# Fitting a minibinder to a PurM-like protein

Our target is a PurM-like N-terminal domain-containing protein from Proteiniclasticum. The site we are looking at combines helices rich in aromatic side chains with neighboring loops that mix charged, polar and hydrophobic residues.

Here is the target's sequence: MKWRDLTLVDVHEDYLLAVSCDSAGGIGDKPHDVVRTSPFIVGYHTAKVALMELLCVYGEPILLSNTLSVEMEPSGAEMIRGIEFLLKEYDPRHSIALTGSTEENFRVSVTGLGVTIVGRIRKRYWPLKKTEAEDLAVMVGNAMYGEEVLTTEKEKSLTLHHVKSLRELPYVREVVPGGSKGMAHEIALVERASKIQLLPAEGMEPLLHRSCGPACALLVTLRKEHLKDLQETLNIPVHVLGVFC

And here is our starting minibinder, 69 residues long: MKKLKDLTREERIKLVSKIADKVEKLEEEGYESNDEKIQKLYQYFSIVSGFPFYDAGNQAVDIVEELLK

Modelled complex:
């Protein structure tokens, strides 16, 4: 069974097995990588994308598999350190089974990796609540950057703890990670699933297409009477994008 | 004010490493993951390490350097 980027398997009377994954290619410190960065950073962000997909739908991670198309020393070890740094950020006390493999036979000139996270969703959360007409679309976090973030102490960015808090609020309907195609892409998924349309808030339409970056912002849907409580509970930027009709 | 776009790739990677090291040091000193300073360090780790993938080039480096003290 598919739910957006997740695969769900019915294997238990109380839980669905949920599988999320993400991959990265051509990004790292190999000679032919297109984007040059450290393997530590690559491991962190690839795992973060996969984990965010799961957390947004009440997923509890139980296993992470890393398949690294690089040698273990030094690249694979650094990627694994990045993955472990992310898991500490999520919950340093949460035990997640780790498994993986590296490329041991061939020298590679381009970085490649995949991260798969296996988790469980309690069946009482399934099916997920859908967005309805008159719900607000809000962006939680800050896909808008620049001077406003830099000039105040309000450098409050989205964290994995905020996602956990969102899923503890019963009035929150959908939570969808923002991606490289911007909030407009995520809004379109909601519009199609519920057969509704977003009426953008004044001035917001041009901003809906800006890239959100890796795990920087979430699309969240809720009734307007809960907006103030959401803002107070999260204590990070919450931007009204519009209302569904 | 110095911005992420003004850093070389090597300087950015070094900054990311300093953030990670500071988090580990604070955790060894007994700080919990929900500590405000640790949360800010995780937030800035994500911003600094994510810069090549999204438009964060105008982020101020000074804020991160203050957190590292």
């Amino acid at each position: 069974m598919k739910w957006r980027d997740l695969t769900l398997v019915d294997v238990h009377e109380d839980y669905l097995l949920a599988v999320s994954c993400d991959s990265a290619g051509g990004i790292g410190d190999k000679p032919h990588d297109v984007v040059r960065t450290s393997p530590f950073i690559v491991g962190y962000h690839t795992a973060k994308v996969a984990l965010m997909e799961l957390l947004c739908v009440y997923g509890e991670p139980i296993l992470l598999s890393n398949t690294l198309s690089v040698e273990m020393e030094p690249s694979g070890a650094e990627m694994i350190r990045g993955i472990e740094f992310l898991l500490k950020e999520y919950d340093p006390r949460h035990s997640i089974a780790l498994t993986g493999s590296t490329e041991e036979n061939f020298r590679v000139s381009v970085t490649g990796l995949g991260v798969t996270i296996v988790g469980r969703i309690r069946k009482r959360y399934w099916p997920l609540k859908k967005t309805e007409a008159e719900d607000l679309a809000v962006m939680v976090g800050n896909a808008m950057y620049g001077e406003e973030v830099l000039t105040t102490e309000k450098e409050k960015s989205l964290t994995l703890h905020h996602v956990k808090s969102l899923r503890e609020l019963p009035y929150v309907r959908e939570v969808v990670p923002g991606g490289s195609k911007g909030m407009a892409h995520e809004i379109a998924l909601v519009e199609r699933a519920s057969k509704i349309q977003l009426l953008p808030a004044e001035g917001m339409e041009p901003l809906l297409h800006r890239s959100c970056g890796p795990a920087c912002a979430l699309l969240v849907t809720l009734r307007k009477e809960h907006l103030k409580d959401l803002q107070e509970t999260l204590n990070i930027p919450v931007h009204v994008l519009g209302v569904f009709c | 004010m110095k911005k992420l776009k003004d850093l070389t790739r090597e300087e950015r990677i070094k900054l990311v490493s300093k953030i990670a090291d500071k988090v580990e040091k604070l955790e060894e000193e007994g700080y919990e993951s929900n500590d405000e300073k640790i949360q800010k360090l995780y937030q800035y780790f994500s911003i600094v390490s994510g810069f090549p993938f999204y438009d964060a080039g105008n982020q101020a480096v000074d804020i991160v350097e203050e957190l590292l003290k």

All the structures and binding effects here are computed, and none has been tested by experiment. We compare each variant with the template, meaning the best design so far.

## 1. V23M

With V23M, the binder likely ranks far below the template, so we keep valine. In the binder's first helix, V23 rests against the target's F85. The methionine variant has no reliable pose to inspect, but we can infer that the longer side chain may lack room.

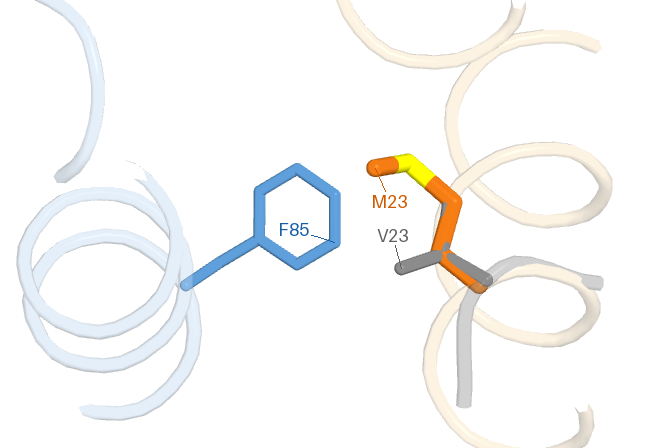
V23M beside the target's F85, with the old side chain gray, the new one orange and target residues blue. Each close-up shows one of several predicted models, with close polar atoms joined by dashes; only those that persist from model to model count as bonds in the text.

## 2. V16I/V23Y

For binding this target, V16I/V23Y is predicted to be strongly unfavorable. The binder's V16 normally touches the target's F40 and I41, while V23 meets its F85. With both valines enlarged, the binder cannot be placed with confidence. Crowding is plausible, though we cannot separate the two edits.

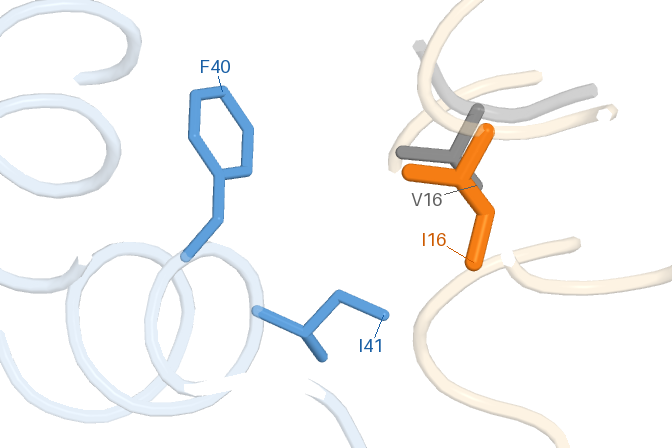
The V16I edit, with the target's F40 and I41.

## 3. F45W

F45W is expected to render the binder far less potent at binding the target. F45, in the binder's second helix, sits among three target rings: F40, Y44 and F85. Tryptophan is also aromatic, yet yields no dependable pose, which suggests that this cluster is particular about ring size and shape.

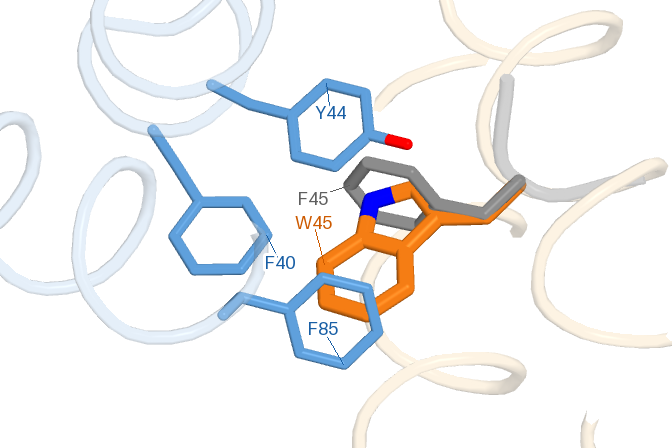
F45W laid onto the template's pose, among the target's F40, Y44 and F85.

## 4. R9A

With R9A, predicted binding goes up, and this variant becomes the template. R9, in the binder's first helix, lies against the target's R36, bringing two positive charges together. Alanine only grazes that arginine. Relief from repulsion probably outweighs the packing we give up.

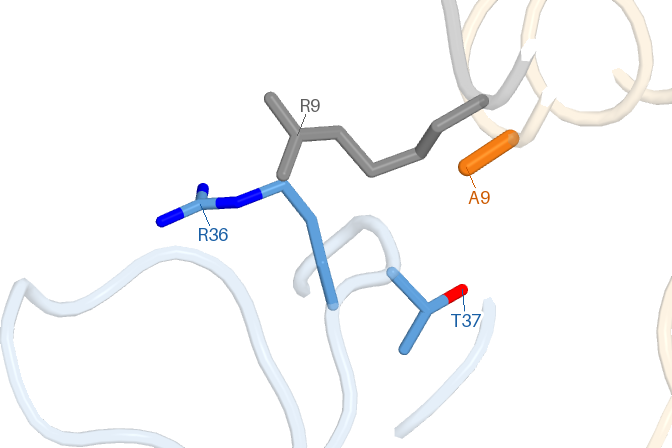
R9A near the target's R36 and T37.

## 5. S49F

The S49F variant's predicted affinity sinks far below the template's. From the binder's second helix, S49 touches the target's I41 and hydrogen-bonds to its H45. Phenylalanine leaves the pose uncertain. It removes the hydroxyl and adds considerable bulk, and either could explain the loss.

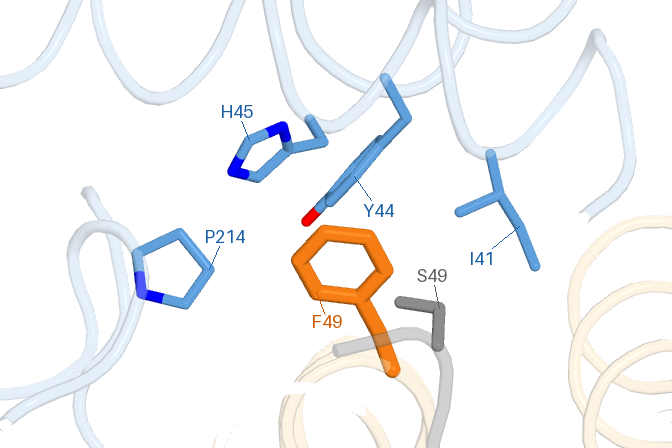
S49F with the target's I41, Y44, H45 and P214.

## 6. N58F

The binder bearing N58F is modeled to engage the target about as tightly as the template, which we retain. Binder loop residue N58 touches the target's E147 and V149, whereas phenylalanine finds no lasting partner. Elsewhere, the binder's A9 settles against the target's R36. The asparagine's contacts seem to contribute little.

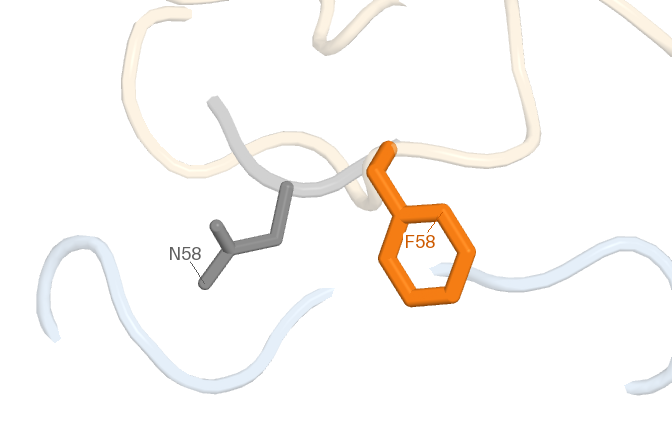
N58F, with the old binder laid onto the new pose and no target residue close enough to draw.

## 7. A20G

With A20G, the design likely ranks far below the template as a binder. A20, in the first helix, sets its methyl group against the target's F40 and F85. With glycine, no convincing pose emerges. Losing the methyl may leave a gap, and glycine's flexibility may also loosen the helix.

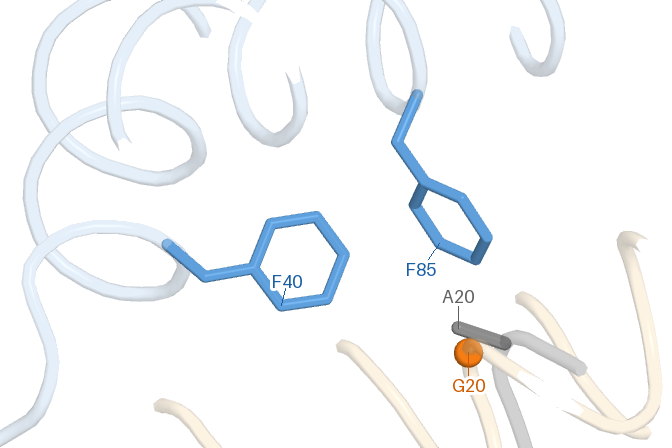
A20G facing the target's F40 and F85.

## 8. D55Y

For D55Y, the computed effect on binding is highly unfavorable. Binder loop residue D55 forms a salt bridge with the target's R210, which a neutral tyrosine cannot reproduce. We have no trustworthy pose for the variant, so the missing charge is a likely explanation, with added bulk another possibility.

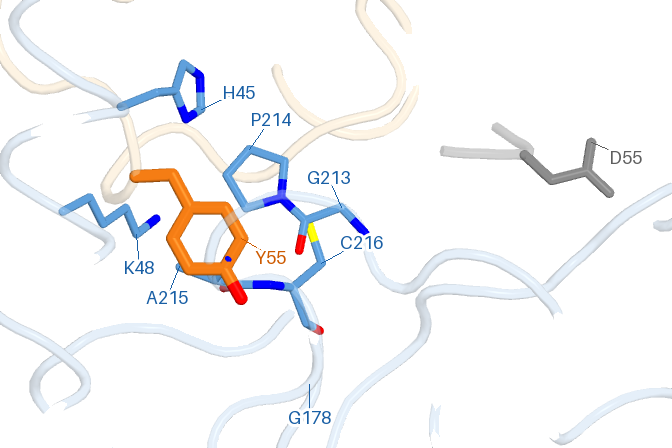
D55Y laid onto the template's pose, with target residues including H45, K48, P214 and C216.

## 9. Y42K

Y42K is predicted to make the binder less potent at binding the target. Y42, in the second helix, lies against the target's F85 and E89 and hydrogen-bonds to the E89 backbone. Lysine hardly reaches that glutamate, despite its opposite charge.

The binder's D21 and E24 gain salt bridges to the target's R81, and binder P52 meets target V35. Apparently these do not make up for the tyrosine, so we keep it.

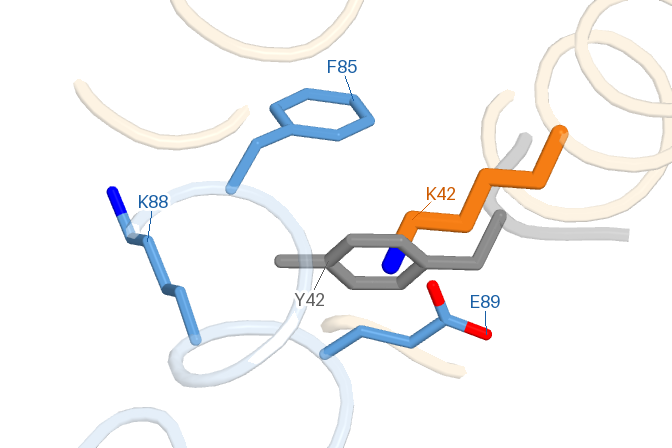
Y42K beside the target's F85, K88 and E89.

## 10. V16A

With V16A, modeled binding goes up sharply, and the template now carries R9A/V16A. Valine in the first helix contacts the target's F40 and I41, while alanine just brushes I41. The binder's I13 also loses touch with the target's S38.

Farther away, however, binder Y54 gains contact with target S180, and binder D55 gains a backbone hydrogen bond with target S211. Perhaps the smaller side chain lets the whole binder seat more comfortably.

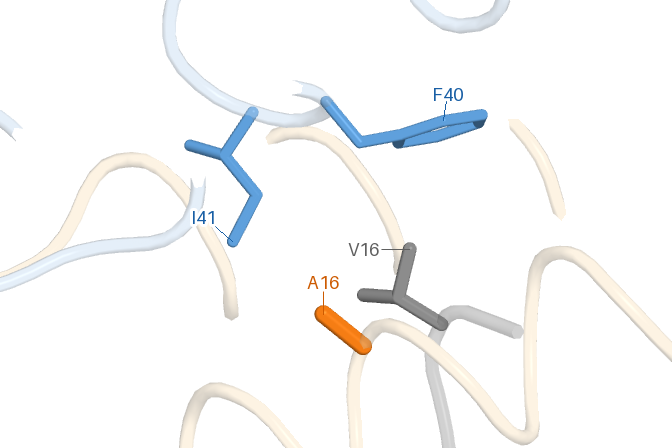
V16A next to the target's F40 and I41.

## 11. F45W/I63V

The F45W/I63V variant's expected affinity falls far below the template's. Tryptophan keeps the target's F40, Y44 and F85 as neighbors and adds a hydrogen bond to that tyrosine. In the binder's third helix, valine loses I63's contact with the target's L150.

The pose shifts, making some new contacts but breaking others, including binder Y42's hydrogen bond to target E89. Since F45W also fares badly alone, we can suspect the larger ring, without clearing I63V.

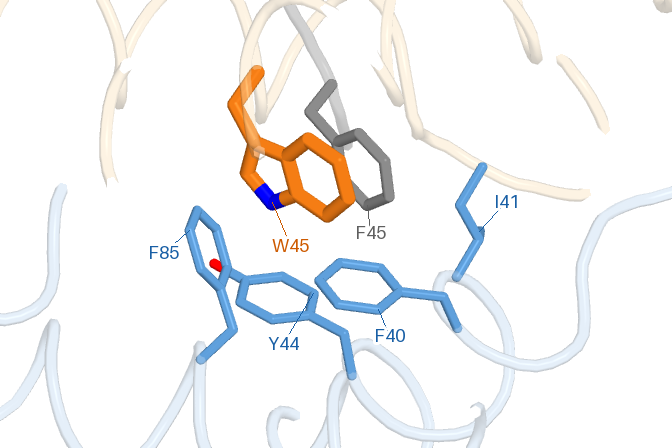
The F45W edit among the target's F40, I41, Y44 and F85.

## 12. N58I/I63M

The binder bearing N58I/I63M is predicted to hold the target less tightly than the template does. Before the edits, N58 skims the target's E147 and I63 rests on its L150. Neither replacement makes a steady contact, and the binder's Y44 and Q59 lose L150 too. Reduced coverage of that leucine may matter, but neither edit is isolated.

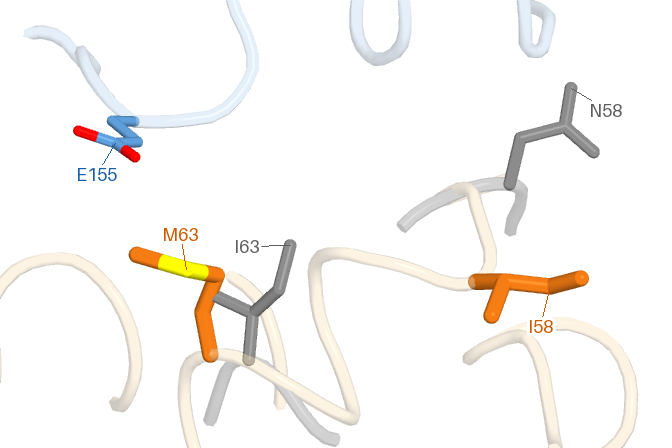
N58I/I63M near the target's E155, with the old binder laid onto the new pose.

## 13. Q59N

With Q59N, the binder likely ranks alongside the template, so glutamine stays. Binder loop residue Q59 leans on the target's L150, while the shorter asparagine only brushes its T151 and T152. Among other changes, binder K5 gains a salt bridge to target E147, and binder Y44 loses target L150. These gains and losses may roughly cancel.

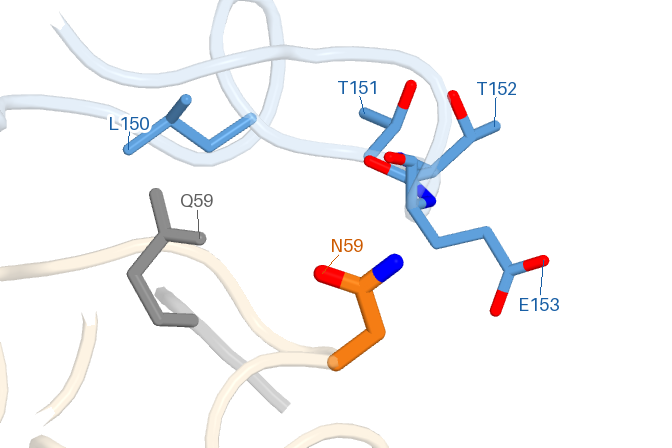
Q59N with the target's L150, T151, T152 and E153, the old binder laid onto the new pose.

## 14. Q59I

Q59I is computed to be very unfavorable for binding. It replaces the same glutamine beside the target's L150, and leaves the binder without a well-defined placement. Since asparagine is tolerated, this loop position may prefer a polar amide or accommodate a side chain branched near the backbone poorly.

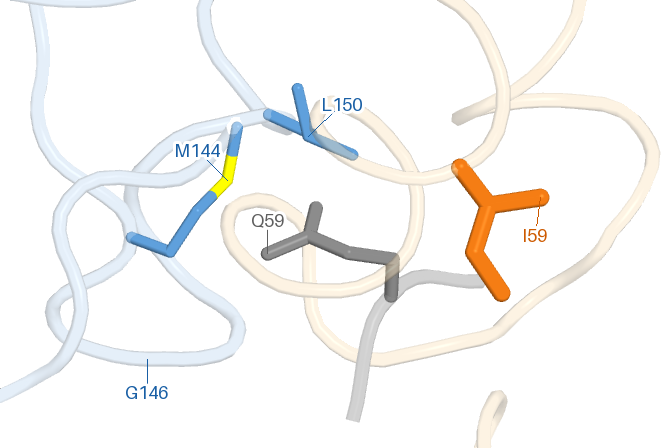
Q59I laid onto the template's pose, near the target's M144, G146 and L150.

## 15. E32K

E32K leaves the binder's predicted binding about the same, and we keep the template. Binder loop residue E32 makes only glancing contact with the target's R93, and lysine has no consistent partner. Even reversing the charge has little effect, probably because this position lies at the interface's edge.

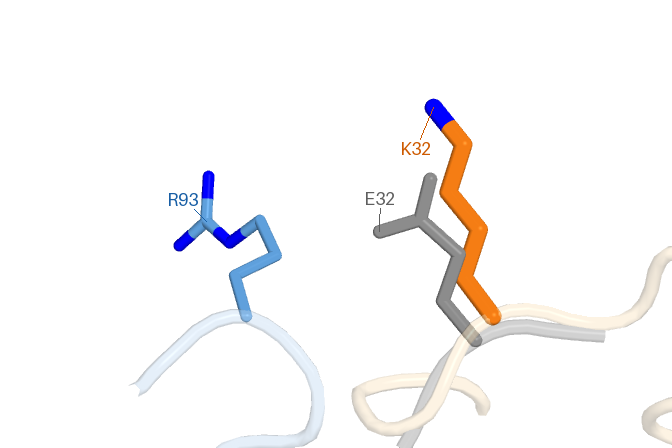
E32K near the target's R93.

## 16. S46F/S49N

With S46F/S49N, expected binding drops steeply. Both serines sit in the binder's second helix. S46 touches target Y44 and hydrogen-bonds to target K48, while S49 touches target I41 and hydrogen-bonds to target H45. The variant gives no credible pose, and this pair alone cannot tell us which edit is responsible.

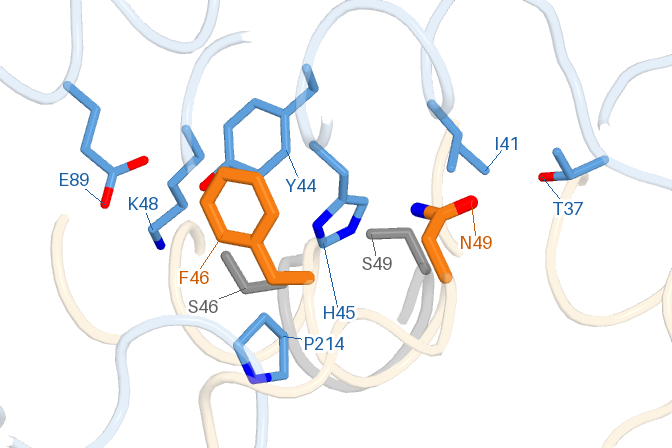
S46F/S49N laid onto the template's pose, with target residues including I41, Y44, H45 and K48.

## 17. S46F/F53M

The S46F/F53M variant's predicted affinity rises above the template's, and we carry both edits forward. F46 gives up serine's hydrogen bond but nestles among the target's Y44, H45, K48, M144 and the loop from G213 to C216. In the binder's own loop, M53 keeps F53's contact with target I27 and trades target V35 for H45.

Filling the space around position 46 plausibly helps, although neither edit is tested alone. The result also points toward S49N as the trouble in the previous variant.

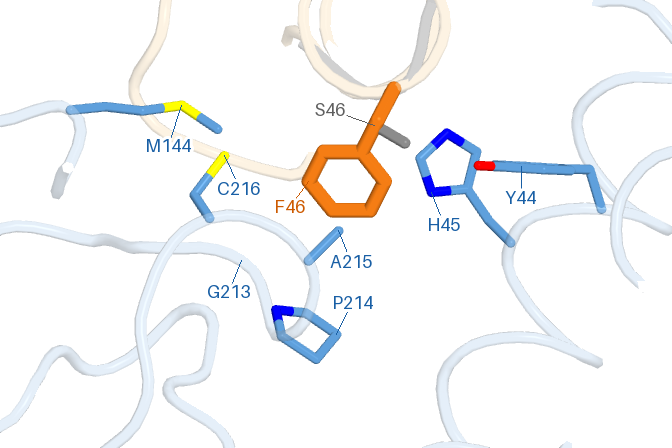
The S46F edit among the target's Y44, H45, M144 and G213 through C216.

## What this target wants

The best design carries R9A/V16A/S46F/F53M. It is predicted to bind far better than the start, with a confidently modeled interface.

Here is its sequence: MKKLKDLTAEERIKLASKIADKVEKLEEEGYESNDEKIQKLYQYFFIVSGFPMYDAGNQAVDIVEELLK

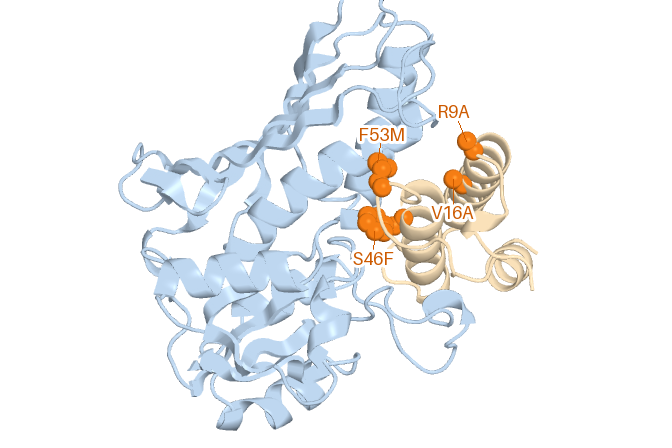
The final complex, with the target pale blue, the binder pale orange and side chains that differ from the start as orange spheres.

The predictions favor an aromatic core on the binder's second helix: Y42 against target F85 and E89, F45 within the target's aromatic cluster, and F46, accompanied by M53, reaching toward the loop around target P214. On the first helix, they favor compact side chains, with alanine at 9, 16 and 20 and valine at 23.

Around that core, they favor the binder's small, polar S49 beside target H45, its acidic D55 opposite target R210, and an amide at 59. Keeping binder I63 against target L150 may help, while binder positions 32 and 58 appear more forgiving.

Finally, the predictions argue against a positive charge beside target R36 and, on the binder, against extra bulk at 23, 45 or 49, glycine at 20, lysine at 42, tyrosine at 55 and isoleucine at 59.